# A minibinder against an archaeal thiolase

Picture a tyrosine on a helix, with glutamates on the neighbouring turns and a patch of hydrophobic side chains beside it. That is our site, on a thiolase family protein from Candidatus Woesearchaeota archaeon. Every structure and every verdict on binding here comes from computation, and none from measurement.

The target, possibly one domain of the protein: MMVYIKGVGMTKFDVDQRNSYEMIYECVEEALANGNITLEDIDAIFISSMEMESNGERQRHAAPMLSSLFQKKIPIVNITAGCAGGGVALWNAIDFQKANGVNNILIVGFDKLVANISKNVTDEMFRGGERIYEQSEGMVFPAQNALVAQQYMMKYGVSSDDLALVALKNHENAFDNPKARFYGKKVTLDMIKKSPVVASPLRLFDCSIPCNGAGAVIISKDKTDVEVAGSGLNTSNLTSFERKDMTSWNSTITAAKNAYAQSGITANDVDIAEIHDAFTPVELISYEDLGFCNKGEGARLIREGVTKLNGKLPVNSSGGLKAKGHPISATGTSQIYELVLQLRKEAGKRQIDNIKYALAQNIGGAGSITSVHVLKKSS

The starting binder, 67 residues long: MDYKEMKEYIRKVARENGLSEEETEEAVEVVILRIFRYVLKNPGATAEEIKAQIRKEVKQFKKEIEQ

That tyrosine is the target's Tyr25. The binder lays its second helix across the site, while Lys7 on its first helix forms a salt bridge with the target's Glu22. We compare each candidate with the parent sequence, meaning the best design so far. Mutations are always in the binder, and the residues they touch are the target's.

## The second helix and the Tyr25 surface

We begin with Tyr3→Phe, Phe36→Val and Lys41→Pro. In the parent, Tyr3 rests on Glu22, Phe36 lies against Tyr21, Glu22, Tyr25 and Leu69, and Lys41 touches Leu39 and pairs with Glu40. The combination is predicted to be severely damaging, and no reliable binding arrangement emerges. Valine covers less surface than a ring, and proline gives up a salt bridge and may distort the helix, but we cannot divide the blame.

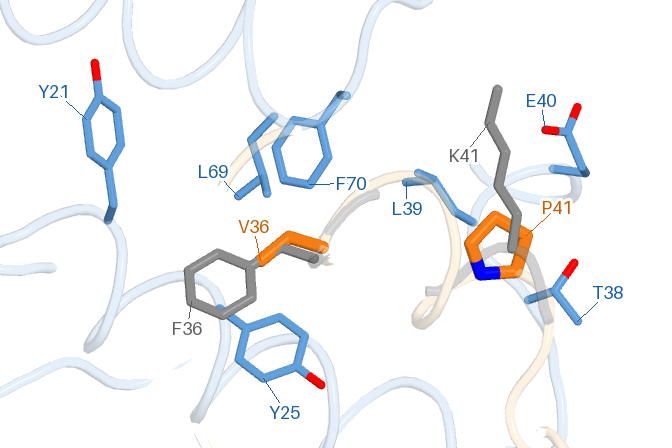
Phe36→Val and Lys41→Pro overlaid on the parent's pose near the target's Tyr21, Tyr25 and Glu40, with old side chains gray, new ones orange and target residues blue. The close-ups each come from a single predicted structure, whose polar contacts are dashed; the description keeps to bonds found in a majority of the models.

Now take Phe36→Asn alone, replacing the ring that lies against both target tyrosines. This too is predicted to be severely damaging, with the binder's placement left uncertain. A short polar amide is probably a poor cover for aromatic surface.

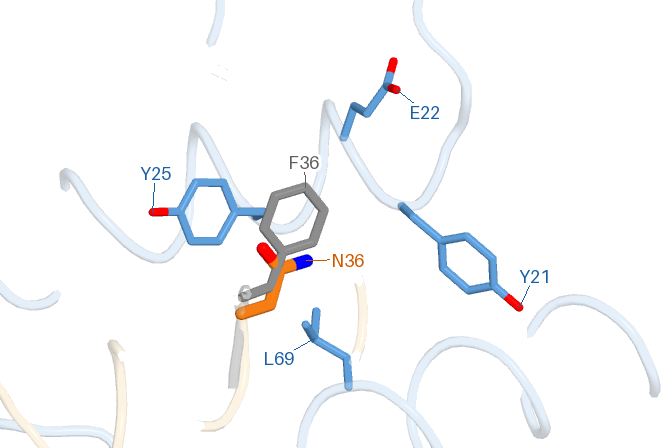
Phe36→Asn overlaid on the parent's pose, beside the target's Tyr21, Glu22, Tyr25 and Leu69.

The next candidate combines Tyr3→Phe, at the Glu22 contact, with Leu33→Ala and Leu40→Lys. Leu33 leans on Tyr21. Leu40 nestles among Tyr25, Val28, Glu29, Leu32, Leu39 and Leu69, and its backbone hydrogen-bonds to that of Leu39. The predicted damage is severe, and the model finds no convincing complex. Burying a charge in that largely hydrophobic pocket is a plausible cause, though it is not isolated here.

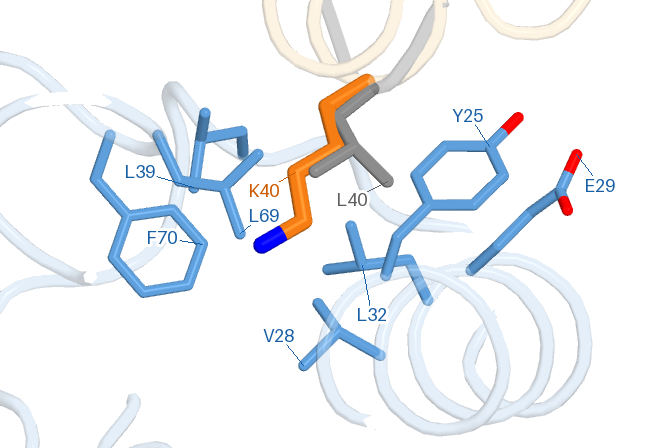
Leu40→Lys overlaid on the parent's pose, among the target's Tyr25, Val28, Leu32 and Leu39.

What about Phe36→Trp with Lys41→Glu? These replace the ring on the tyrosines and the salt-bridge partner of Glu40. The pair is predicted to be heavily damaging, with no dependable geometry to inspect. The larger ring may not fit, the new glutamate may repel Glu40, or both.

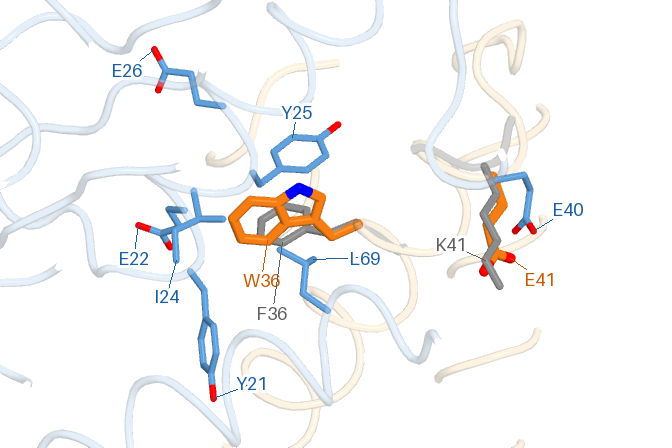
Phe36→Trp and Lys41→Glu overlaid on the parent's pose, near the target's Tyr21, Tyr25 and Glu40.

Leu33→Glu and Leu40→Lys change the leucine on Tyr21 and the leucine in the pocket. Again the result is predicted to be severely damaging, and the binder has no settled position. Both mutations put charge where hydrocarbon meets the target, so either could be responsible.

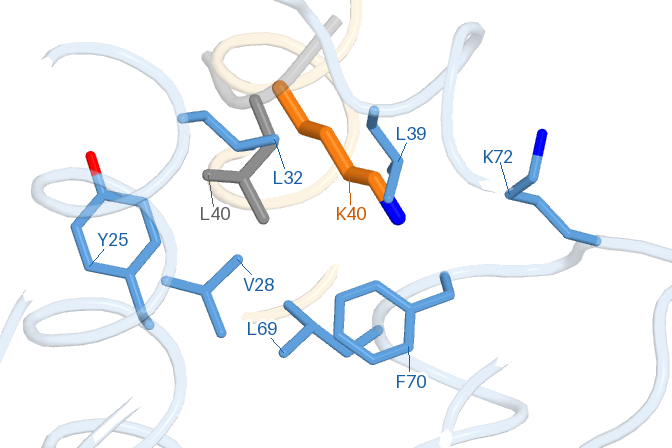
Leu40→Lys overlaid on the parent's pose, with the target's Tyr25, Leu32, Leu39 and Phe70.

Next come Leu33→Val, Phe36→Met and Arg37→Lys. The first two positions share Tyr21, while Arg37 hydrogen-bonds to the backbone of Ser68. This candidate is predicted to be plainly damaging, though less so than the earlier ones, and its pose is uncertain. Each mutation keeps the broad chemical class, which suggests that shape matters somewhere among them.

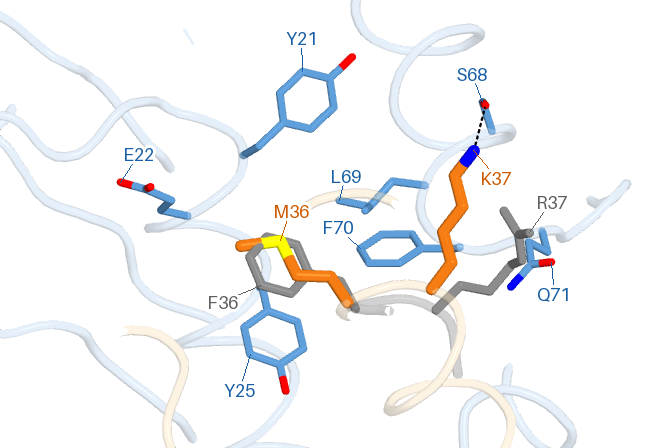
Phe36→Met and Arg37→Lys near the target's Tyr21, Tyr25 and Ser68.

With Phe36→Gln, we again change only the ring spanning Tyr21, Glu22, Tyr25 and Leu69. The mutation is predicted to be severely damaging, and no trustworthy complex forms. Glutamine reaches farther than asparagine yet fares poorly too, so the missing ingredient is probably a flat, nonpolar face.

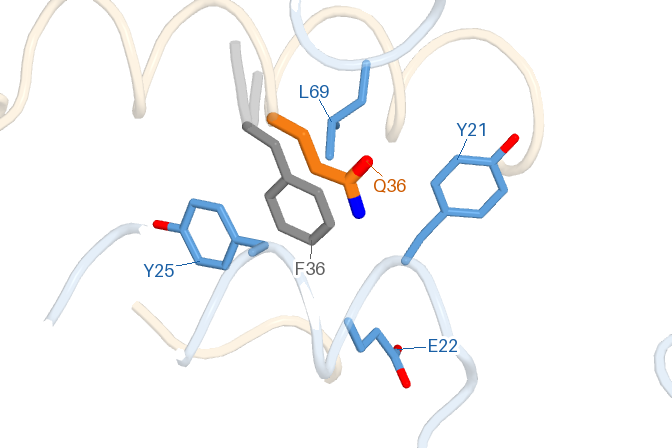
Phe36→Gln beside the target's Tyr21, Glu22, Tyr25 and Leu69.

Leu40→Tyr, also on its own, replaces the side chain tucked between Tyr25, Val28, Leu32 and Leu39. It is predicted to be clearly damaging. We have no reliable contacts to read, but a rigid ring tipped with a hydroxyl may be too long or too polar for the pocket.

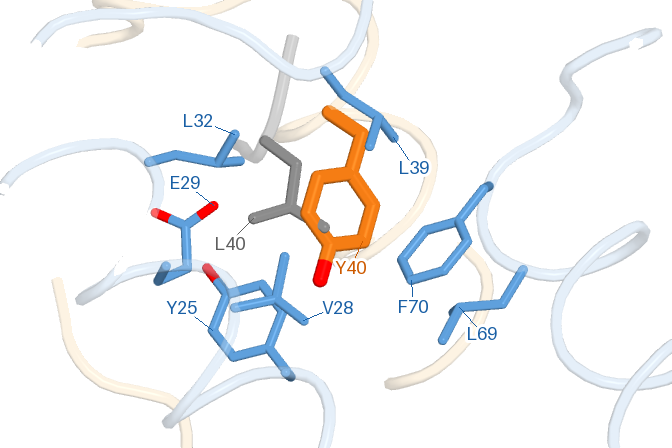
Leu40→Tyr among the target's Tyr25, Val28, Leu32 and Leu39.

## The loop near Thr38 and the helix leading to it

Let's turn to Asp2→Asn and Pro43→Arg. Asp2 has no persistent contact with the target, and Pro43, in the loop after the second helix, rests on Thr38. Together they are predicted to be clearly advantageous, and both enter the parent sequence. Arg43 lies against the target's Asn36 and hydrogen-bonds to it, while Asn2 stays out of contact. Elsewhere, the binder's Leu33 takes up the Leu69 contact that Phe36 and Leu40 lose, and Arg37 and Leu40 reach Phe70. The arginine is the likelier contributor, although the two mutations are not separated.

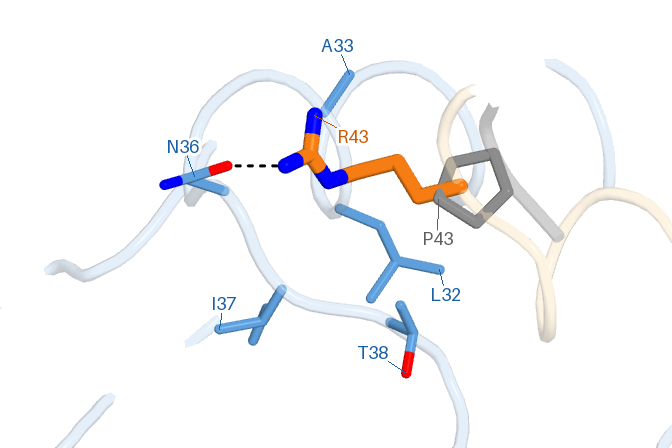
Pro43→Arg near the target's Leu32, Ala33, Asn36 and Thr38.

On this parent we try Phe36→Trp, Arg43→Asn and Arg55→Gln. Phe36 now touches Glu22 and Tyr25, Arg43 holds the target's Asn36, and Arg55, on the third helix, has no lasting partner on the target. The set is predicted to be severely damaging, leaving no credible pose. Tryptophan has now appeared in two poor candidates, which hints at crowding, but never by itself.

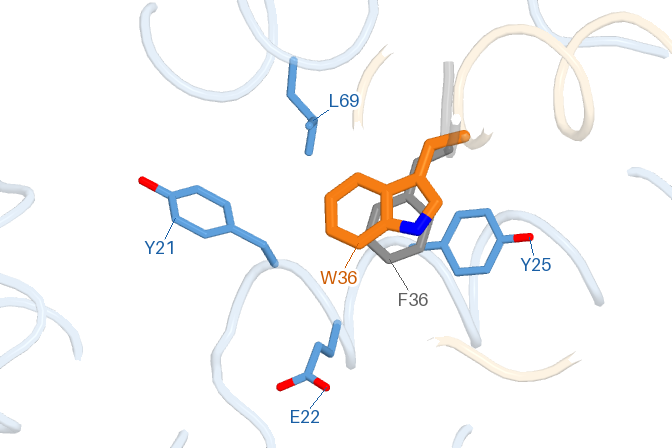
Phe36→Trp beside the target's Tyr21, Glu22, Tyr25 and Leu69.

Leu33→Met alters just the side chain that sits on Tyr21 and Leu69. It is predicted to be tolerated, with essentially no change, so the parent keeps leucine. Methionine touches the same residues, while Phe36 regains Leu69 and Arg37 bonds to the Ser68 backbone. A flexible hydrophobic chain of similar size apparently does the same job.

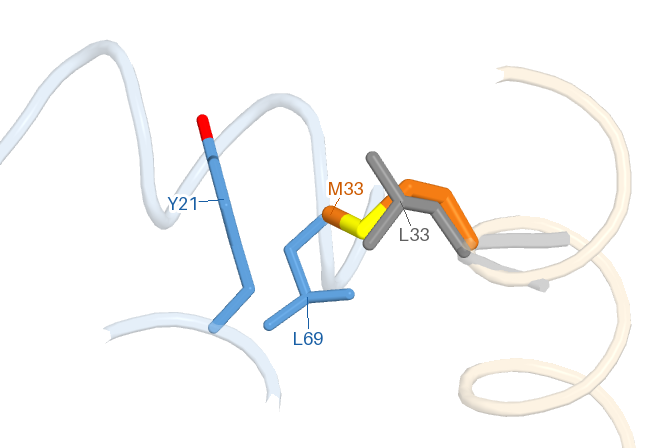
Leu33→Met against the target's Tyr21 and Leu69.

Now consider Arg43→Ile, which removes the side chain bonded to the target's Asn36. This single mutation is predicted to be clearly advantageous, and we carry it forward. Isoleucine settles against Glu29, Leu32, Ala33 and Thr38, and the binder's Arg37 hydrogen-bonds to the Ser68 backbone. Covering this partly nonpolar patch seems worth more than an exposed hydrogen bond, which must compete with water.

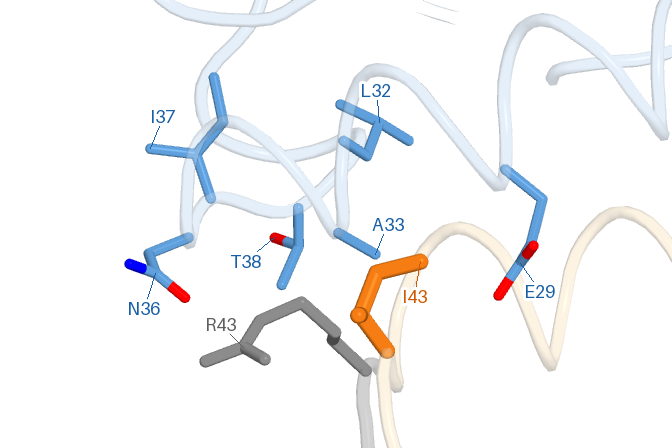
Arg43→Ile with the target's Glu29, Leu32, Ala33, Asn36 and Thr38.

## Around Phe70 and along the first helix

Here we have Leu33→Ala, Arg37→Tyr and Leu40→Ala. Leu33 covers Tyr21 and Leu69, Arg37 bonds to Ser68 and lies along Phe70 and Gln71, and Leu40 fills its pocket. The prediction is that these are severely damaging together, and the model cannot place the binder with confidence. The alanines probably leave hydrophobic surface unfilled, and the tyrosine's part is unknown.

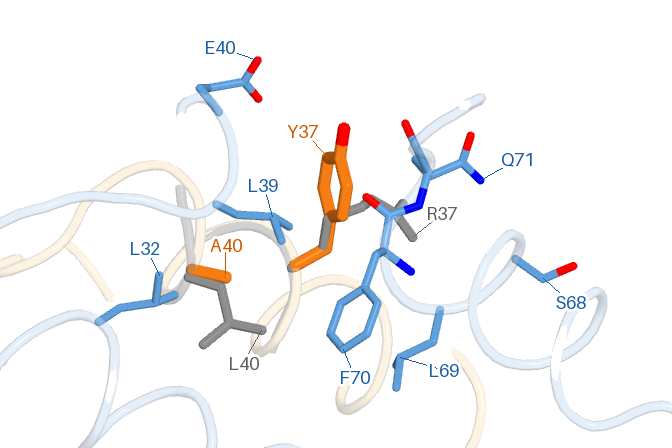
Leu40→Ala and Arg37→Tyr overlaid on the parent's pose, near the target's Leu32, Leu39, Ser68 and Phe70.

Leu33→Gln with Arg37→His revisits the leucine on Tyr21 and Leu69 and the arginine by Ser68, Phe70 and Gln71. This pair is predicted to be heavily damaging. Gln33 keeps Tyr21 and hydrogen-bonds to Ser68, while His37 touches Gln71 and bonds to the backbone of Leu69. But Gln33 no longer covers Leu69, and His37 misses Phe70. The new hydrogen bonds apparently do not repay the lost packing.

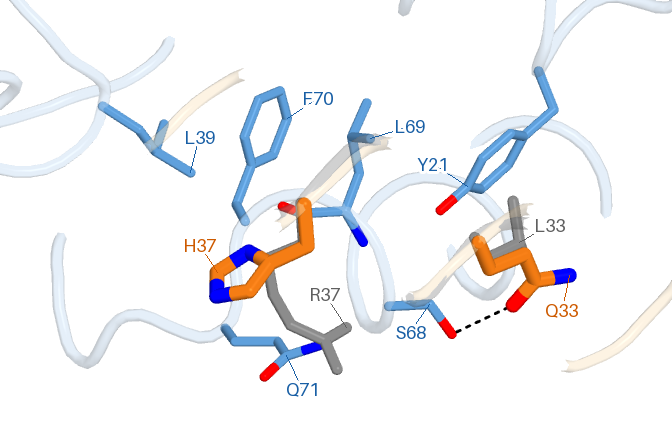
Leu33→Gln and Arg37→His near the target's Tyr21, Ser68, Leu69 and Gln71.

Then we have Tyr3→Trp, Met6→Gln and Lys41→Tyr. Tyr3 rests on Glu22, Met6 only grazes Tyr25, and Lys41 touches Leu39 and forms its salt bridge with Glu40. The trio is predicted to be clearly advantageous, and all three are kept. Trp3 spreads across Arg18, Glu22 and Tyr25 and hydrogen-bonds to Glu26, while Gln6 bonds to Tyr25. Tyr41 still lies against Leu39 and Glu40, trading the salt bridge for a hydrogen bond to the Phe70 backbone. Broader packing and well-placed polar groups plausibly explain the gain, but no single mutation can claim it.

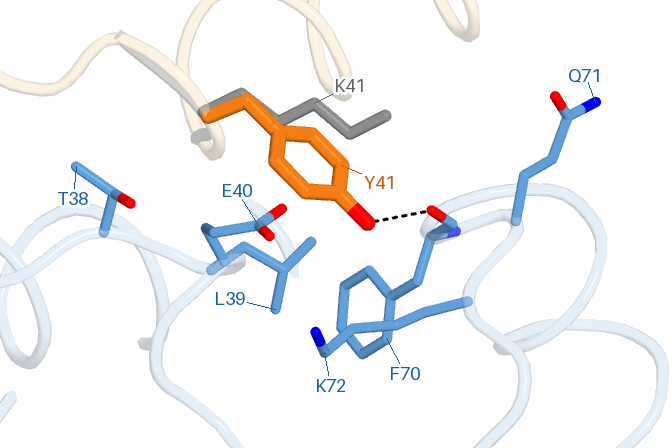
Lys41→Tyr near the target's Leu39, Glu40 and Phe70.

## The whole interface

That candidate is the best overall. It carries Asp2→Asn, Tyr3→Trp, Met6→Gln, Lys41→Tyr and Pro43→Ile, and its confidently modelled interface is predicted to be far better than the starting one.

Its sequence: MNWKEQKEYIRKVARENGLSEEETEEAVEVVILRIFRYVLYNIGATAEEIKAQIRKEVKQFKKEIEQ

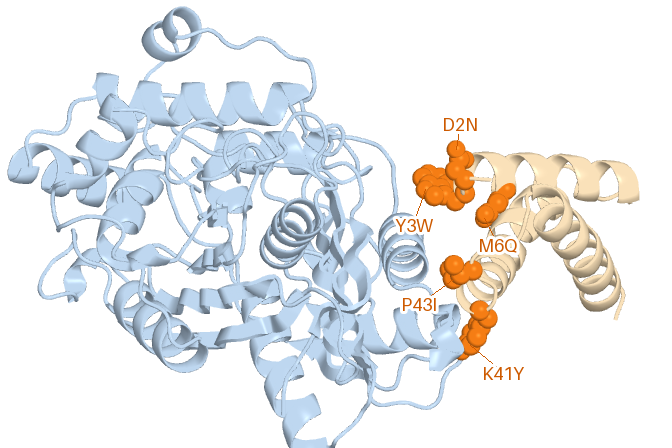
The complete complex, with the target pale blue, the binder pale orange and side chains that differ from the start as orange spheres.

So what does this target want? At the centre, the predictions favor the binder's Phe36 against the target's Tyr21 and Tyr25, and its Leu40 in the pocket lined by Val28, Leu32 and Leu39. Binder position 33 suits leucine or methionine, and position 43 favors isoleucine over arginine. Arg37, Val39 and Lys7 remain in the best design, though none is tested alone.

Around that core, the predictions favor binder Trp3, Gln6 and Tyr41 as a group, each offering a hydrogen bond and the rings adding packing. They argue against polar amides at binder position 36 and tyrosine at 40. Less directly, they also warn against other replacements at 36, and against alanine or a charge at 33 or 40. The favored designs keep the hydrophobic centre closely fitted and add contacts around its edge.